# Side-chain substitutions in a minibinder against a helix-turn-helix protein

The starting design was a helical minibinder of 64 residues, modelled with its first two helices lying against a helix-turn-helix domain-containing protein from the Terrabacteria group. All structures and effects on binding described here were computed, and none was measured.

Target sequence: MTQAPSSSEELLQVLNALASPHRLRIIAALAGSRVYVSQLARQLQMNRPLLYMHLQRLEAAGLVTGTLETTRDGSSVKYFELVPFVLSLTPEAITEAMRSPQSEQVETGGAGTGGPQSGGSGEDKS

Starting design: SKEFLREAFPALFKSYKRGASERTLVSHFRDMREMEGFEEVFEEALRSKNPEFRRFLRFLRARA

Predicted starting complex, target first:
Amino acid sequence: MTQAPSSSEELLQVLNALASPHRLRIIAALAGSRVYVSQLARQLQMNRPLLYMHLQRLEAAGLVTGTLETTRDGSSVKYFELVPFVLSLTPEAITEAMRSPQSEQVETGGAGTGGPQSGGSGEDKS
Amino acid sequence: SKEFLREAFPALFKSYKRGASERTLVSHFRDMREMEGFEEVFEEALRSKNPEFRRFLRFLRARA
């Protein structure tokens, strides 16, 4: 099941996370499997502080996740992997994101309470 | 956070000394500007005793 943004804020967060050639390269490097941070830094030729900055931005947007692993000798290593995602970016998807529930245009037949929220009469979509 | 930024500026300078392109350096710098606390940490970095580092930071500011 594809994940759709539930608001313009969530859509912008994902778009902002993807709006960097560095972060797109990181996503591409993770496409096949999880990758340890040390290997990812070497593969991308990126210093670890810069890499962590980008990984934090991707993780905050829900696009990657990091896992700390303890080795046999008691030291710790970290790897990252993609959170599976599909982004369908169309004028229709953007329009739907801008109709978030906080804009209050949603109605239902017998239950719609207006206030600033507006809603349709029981329709199941727009 | 500020701690990532404090480590990121020296790392960016290291990339510069290793021959990273202006496009790559400016692109990272623009990404760093979006982080909370950027202005405070940038001003701290400008007070470095290393004149080459200070010139580098001013160069990035002018390009970004």

On binder helix 1, Phe4 rested against target Tyr52 and Gln56, while Glu7, Ala11 and Leu12 together covered target Pro49 and Leu50. Binder Ser15 and the Ala11 backbone formed hydrogen bonds to target Asn47. On helix 2, His28 sat among target His22, Met46, Leu50 and His54, and Asp31 and Glu34 formed salt bridges with target Arg23 and Arg57, respectively. Binder Met32 and Met35 both met target Met53.

Each variant was made from, and compared with, the best design up to that point, called the parent sequence.

## 1. A20K + L60V

Predicted affinity was higher with A20K + L60V. In the loop before binder helix 2, Ala20 had made no lasting contact, whereas the longer Lys20 formed a hydrogen bond to the backbone of target Gln45. Position 60, in helix 4, had no consistent target contact as leucine or valine. The new bond offered a plausible explanation, but the substitutions were not tested separately. Both were carried forward.

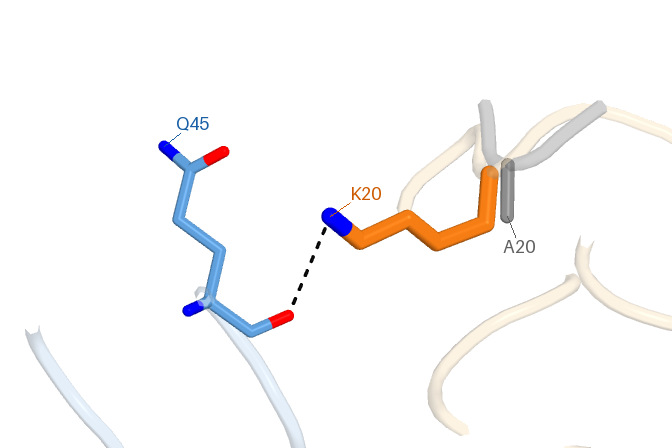
A20K beside target Gln45, with the old side chain in gray, the new one in orange and the target residue in blue. Each close-up shows one of several predicted models, with close polar atoms joined by dashes; the description keeps to bonds found in a majority of the models.

## 2. T24A

T24A weakened predicted binding and was not adopted. Thr24, on binder helix 2, had only grazed target His22, and the alanine variant could not be placed reliably on the target. The substitution removed a hydroxyl and a methyl group, but so faint a contact did little to explain the result in this parent sequence.

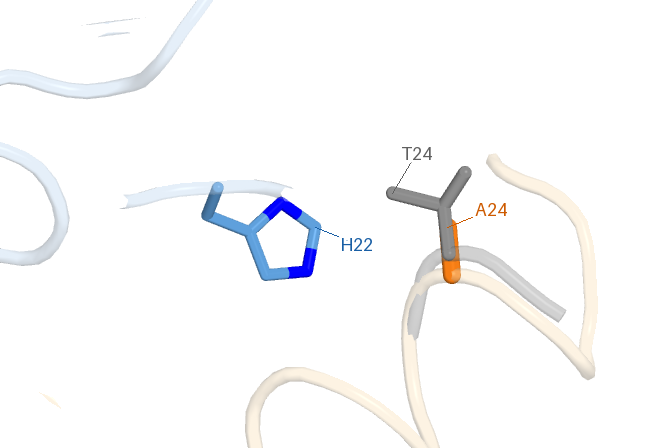
T24A next to target His22.

## 3. D31E

With D31E, predicted affinity was lower. Asp31 on binder helix 2 had formed a salt bridge with target Arg23, hydrogen-bonded to Ser20 and leaned on His54, while its backbone bonded to target Arg57. No dependable binding geometry emerged for the variant. Glutamate preserves the charge but adds a methylene group, which may have pushed the carboxylate out of register with its partners. Asp31 was retained.

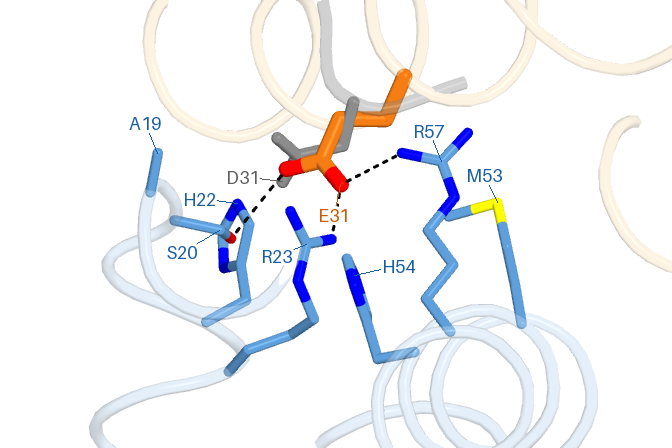
D31E among target Ser20, His22, Arg23, Met53, His54 and Arg57.

## 4. A8Y

The A8Y variant had weaker predicted binding than the parent sequence and was set aside. Ala8, on binder helix 1, had made only glancing contact with the nonpolar patch of target Pro49, Leu50 and Met53. With tyrosine there, the binder's placement became uncertain. A rigid aromatic ring tipped with a hydroxyl may have suited neither the shape nor the chemistry of that patch.

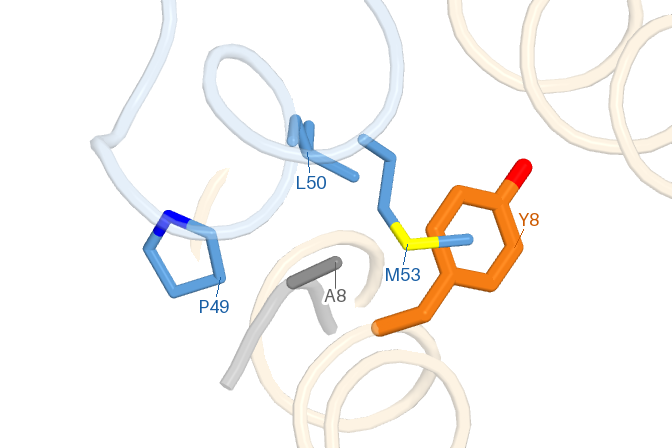
A8Y facing target Pro49, Leu50 and Met53.

## 5. A11R

A11R lowered predicted affinity sharply. Ala11 on binder helix 1 had lain against target Pro49 and Leu50, with its backbone hydrogen-bonded to target Asn47. The arginine variant gave no trustworthy model of the complex and was discarded. Where a backbone approaches the target this closely, there is probably little room for a long, charged side chain.

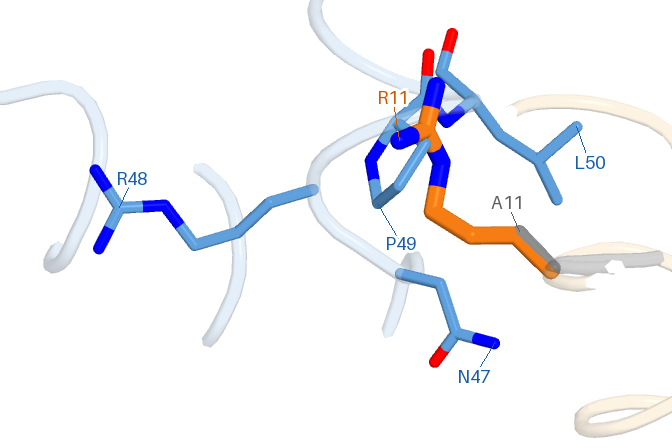
A11R, overlaid on the earlier design's pose, with target Asn47, Arg48, Pro49 and Leu50.

## 6. A11T + S27L

Predicted binding was much weaker for A11T + S27L, and neither substitution was kept. Threonine introduced a branched side chain where binder Ala11 had fitted against target Pro49 and Leu50. On helix 2, leucine removed the hydroxyl of Ser27, a residue that had touched and hydrogen-bonded to target His22. The variant's binding mode was unresolved. Crowding at position 11, altered chemistry at position 27 or both could have been responsible.

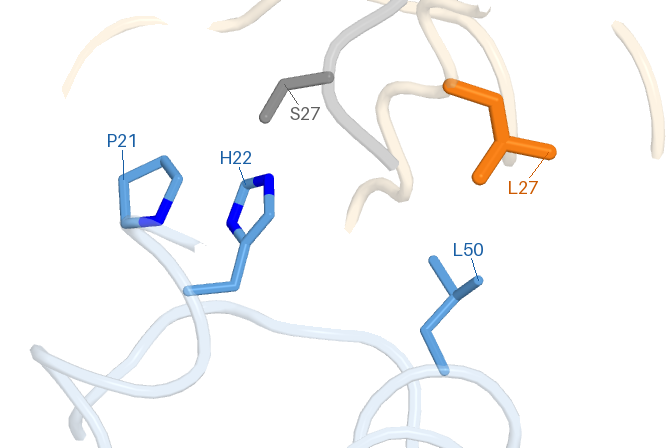
S27L, superimposed on the earlier design's pose, near target Pro21, His22 and Leu50.

## 7. H28V

H28V gave a far lower predicted affinity. His28 on binder helix 2 had nestled among target His22, Met46, Leu50 and His54 and formed a hydrogen bond to His54. The valine variant could not be positioned with confidence. Histidine combines a flat ring for packing with nitrogens for hydrogen bonding, and the short, nonpolar valine probably could replace neither. The parent sequence was unchanged.

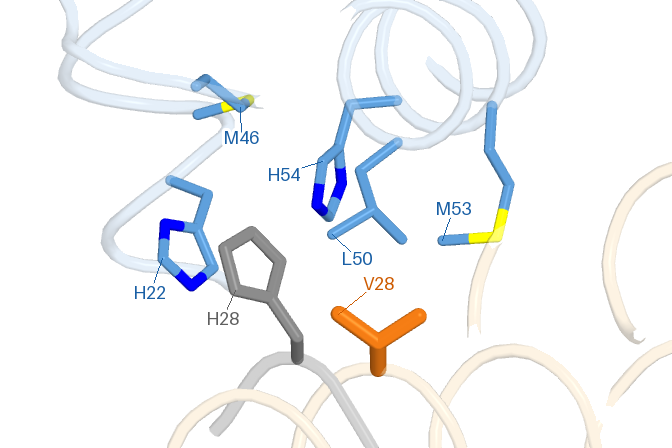
H28V amid target His22, Met46, Leu50, Met53 and His54.

## 8. H28D + D31E

Together, H28D + D31E weakened predicted binding and were dropped. The pair removed the binder ring that had contacted target Leu50 and His54 and lengthened the acidic side chain that had paired with target Arg23. The resulting model was too uncertain to assign contacts. A carboxylate may have been unfavorable in the partly nonpolar site at position 28, but D31E alone had already lowered predicted affinity, so the share of H28D was unclear.

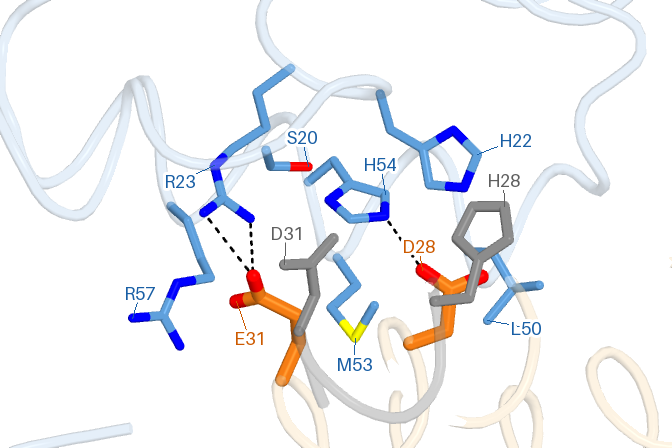
H28D + D31E with target Ser20, His22, Arg23, Leu50, His54 and Arg57.

## 9. M32K

Predicted affinity fell steeply with M32K. Met32, on binder helix 2, had rested against target Met53, and no reliable arrangement was found for the lysine variant. Both side chains are long and flexible, but lysine ends in a charge that is costly to remove from water, which probably made it a poor partner for a methionine surface. Met32 stayed.

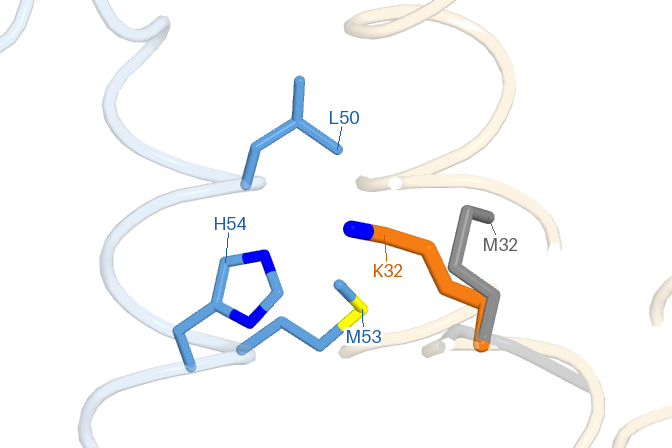
M32K, placed on the earlier design's pose, beside target Leu50, Met53 and His54.

## 10. A8L

A8L made predicted binding much stronger and entered the parent sequence. Where alanine had only brushed target Pro49, Leu50 and Met53, Leu8 settled against them. Binder Phe4 gained contact with target Pro49 and Met53 while leaving Gln56. Binder Asp31 also reached target Met53 and lost its hydrogen bond to Ser20.

Leucine appeared to fill a hydrophobic space that alanine had left open. Since tyrosine had lowered predicted affinity here, aliphatic character and shape probably mattered as well as size.

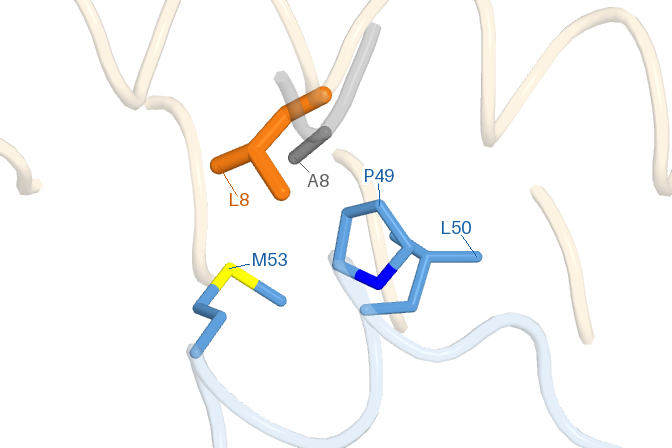
A8L against target Pro49, Leu50 and Met53.

## 11. D31F

Predicted affinity was lower after D31F, which was not retained. Binder Phe31 preserved packing against target Met53, His54 and Arg57, but lost the salt bridges that Asp31 made with target Arg23 and Arg57 in this parent sequence. The added nonpolar surface apparently did not compensate for removing a negative charge beside these arginines.

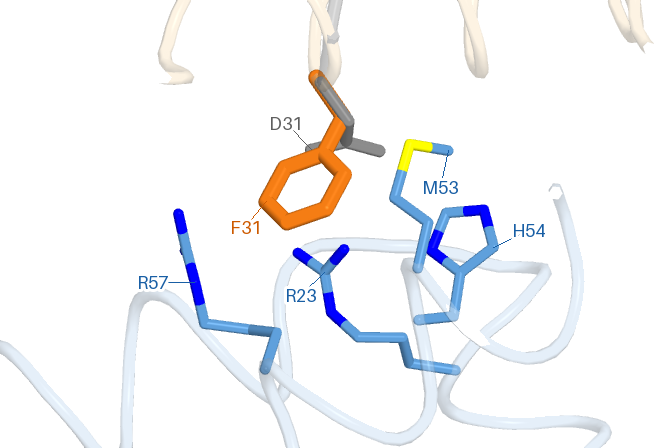
D31F with target Arg23, Met53, His54 and Arg57, the old binder overlaid on the new pose.

## 12. F59M

F59M left predicted binding essentially unchanged. Position 59 lay in binder helix 4, and neither phenylalanine nor methionine engaged the target consistently. The result was in keeping with an exchange of hydrophobic residues outside the interface, and the parent sequence kept Phe59.

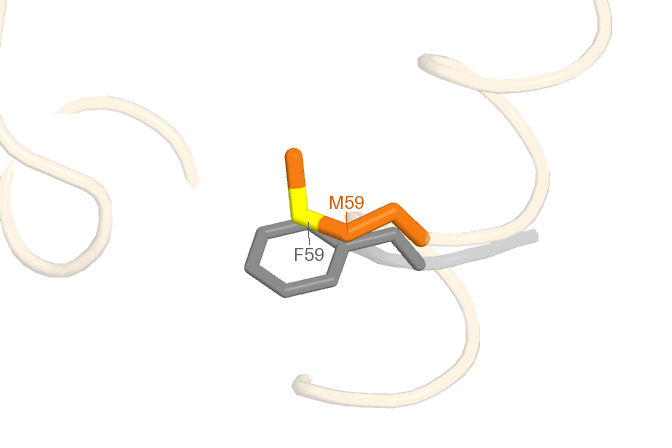
F59M, with no target residue near enough to be drawn.

## 13. T24A

Made in the parent sequence that now contained Leu8, T24A raised predicted affinity and was carried forward. Binder Thr24 had lain against target His22, whereas Ala24 hydrogen-bonded to it through the backbone. Binder His28 also gained a hydrogen bond to target His22, while Ser27 lost its own and came to rest on target Pro21. Binder Asp31 lost contact with target His54.

The smaller side chain may have let helix 2 settle differently around target His22. The same substitution had weakened predicted binding in variant 2, and the two parent sequences differed only by A8L, so its effect depended on a residue in the neighboring helix.

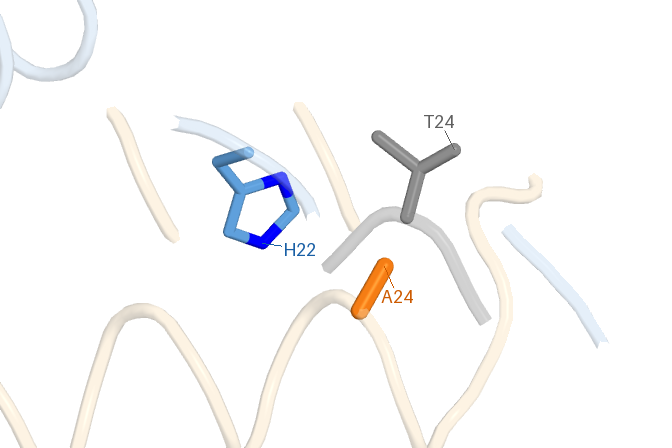
T24A alongside target His22.

## 14. S27R + D31M

The S27R + D31M variant showed far weaker predicted binding and was rejected. Binder Ser27 had contacted target Pro21, and Asp31 had bridged target Arg23 and Arg57 while touching Met53. The variant had no well-defined position on the target. Removing an acid and adding an arginine plausibly made helix 2 too positive for this basic surface, although the two effects could not be separated.

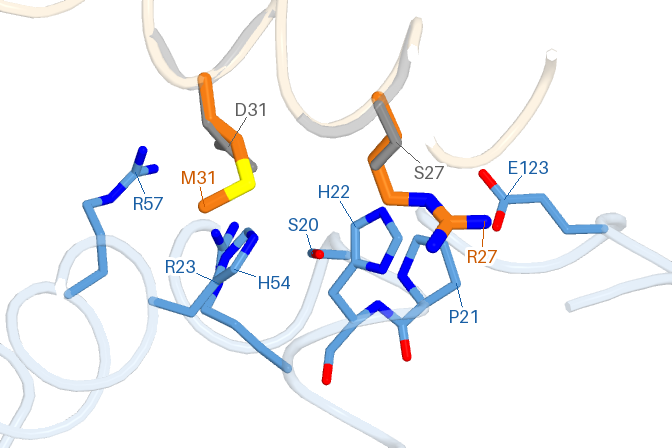
S27R + D31M, overlaid on the earlier design's pose, near target Ser20, Pro21, His22, Arg23, His54 and Arg57.

## 15. H28T

H28T greatly lowered predicted affinity. Binder Thr28 still hydrogen-bonded to target His22, but the bond to His54 disappeared, as did packing against target His22, Met46, Leu50 and His54. Binder Phe4 and Ser27 also lost touch with target Pro49 and Pro21, respectively, although Asp31 gained packing against target Arg57. As with valine, a small branched side chain seemed unable to span the site, and His28 was kept.

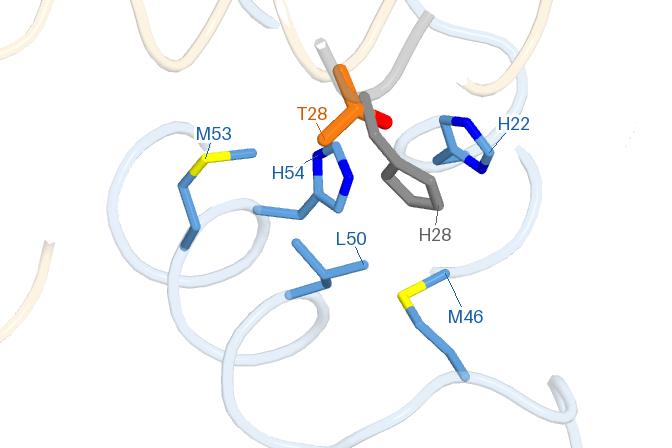
H28T surrounded by target His22, Met46, Leu50, Met53 and His54.

## 16. L8Y

With L8Y, predicted binding was much weaker. The substitution replaced the binder leucine that had covered target Pro49, Leu50 and Met53, and the complex could no longer be modelled convincingly. Tyrosine had now compared unfavorably with both alanine and leucine, supporting the inference that it was too bulky or too polar for this patch. Leu8 remained.

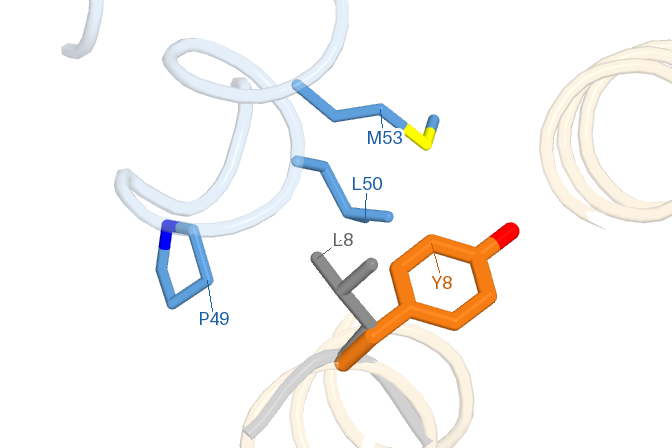
L8Y, superimposed on the earlier design's pose, with target Pro49, Leu50 and Met53.

## 17. K20E

Predicted affinity was about the same with K20E, so Lys20 stayed in the binder loop. The lysine had lain along target Gln45 and hydrogen-bonded to its backbone, whereas Glu20 only skimmed target His22. Tolerance of both the lost bond and the reversed charge suggested that this contact contributed little in this parent sequence. It also cautioned against crediting the gain in variant 1 to that bond alone.

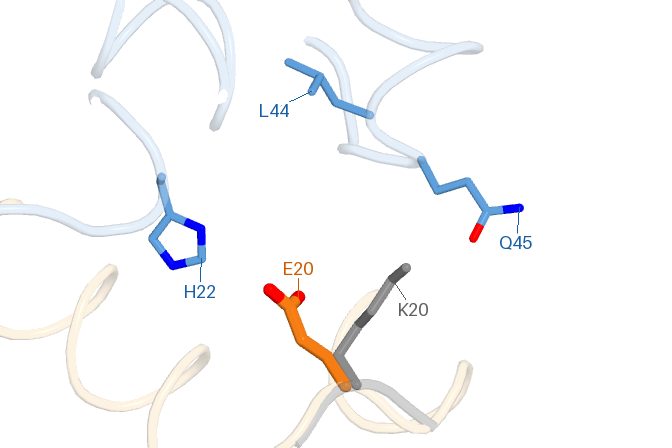
K20E near target His22, Leu44 and Gln45.

## The final design and what the target favors

The best design was variant 13, which carried A8L + A20K + T24A + L60V. Its interface was modelled with confidence, and its predicted binding was much stronger than that of the starting design.

Final design: SKEFLRELFPALFKSYKRGKSERALVSHFRDMREMEGFEEVFEEALRSKNPEFRRFLRFVRARA

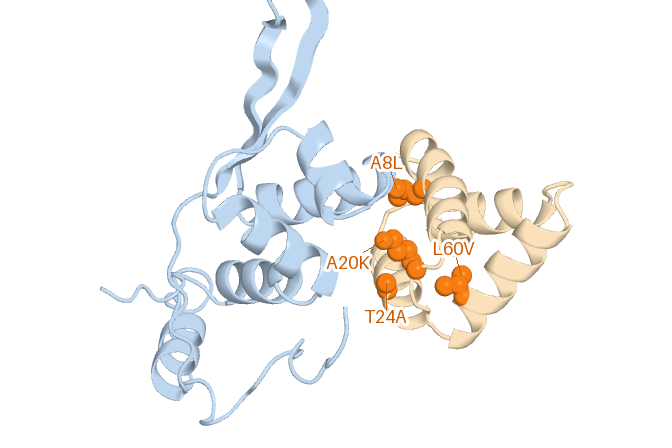
The whole final complex, with the target in pale blue, the binder in pale orange and side chains that differ from the start as orange spheres.

The predictions favored a close-fitting nonpolar surface over target Pro49, Leu50 and Met53. Leucine at binder position 8 gave the largest gain, alongside a small alanine at 11 and an uncharged methionine at 32. Binder Phe4, Leu12 and Met35 completed this surface, and Ser15 and Arg18 hydrogen-bonded to target Asn47, although none of these was varied.

On binder helix 2, the predictions favored histidine at 28, to pack and hydrogen-bond with target His22 and His54, and aspartate at 31, to pair with target Arg23 and Arg57. Alanine at 24 was preferred only once Leu8 was present. Binder positions 20 and 59 appeared more permissive.

The predictions argued against tyrosine at binder position 8, arginine at 11, lysine at 32, small branched residues at 28, and lengthening or neutralizing the acid at 31. Overall, they favored aliphatic bulk where the hydrophobic patch had room, a small residue where the backbone came close, and a short acidic side chain facing the target's arginines.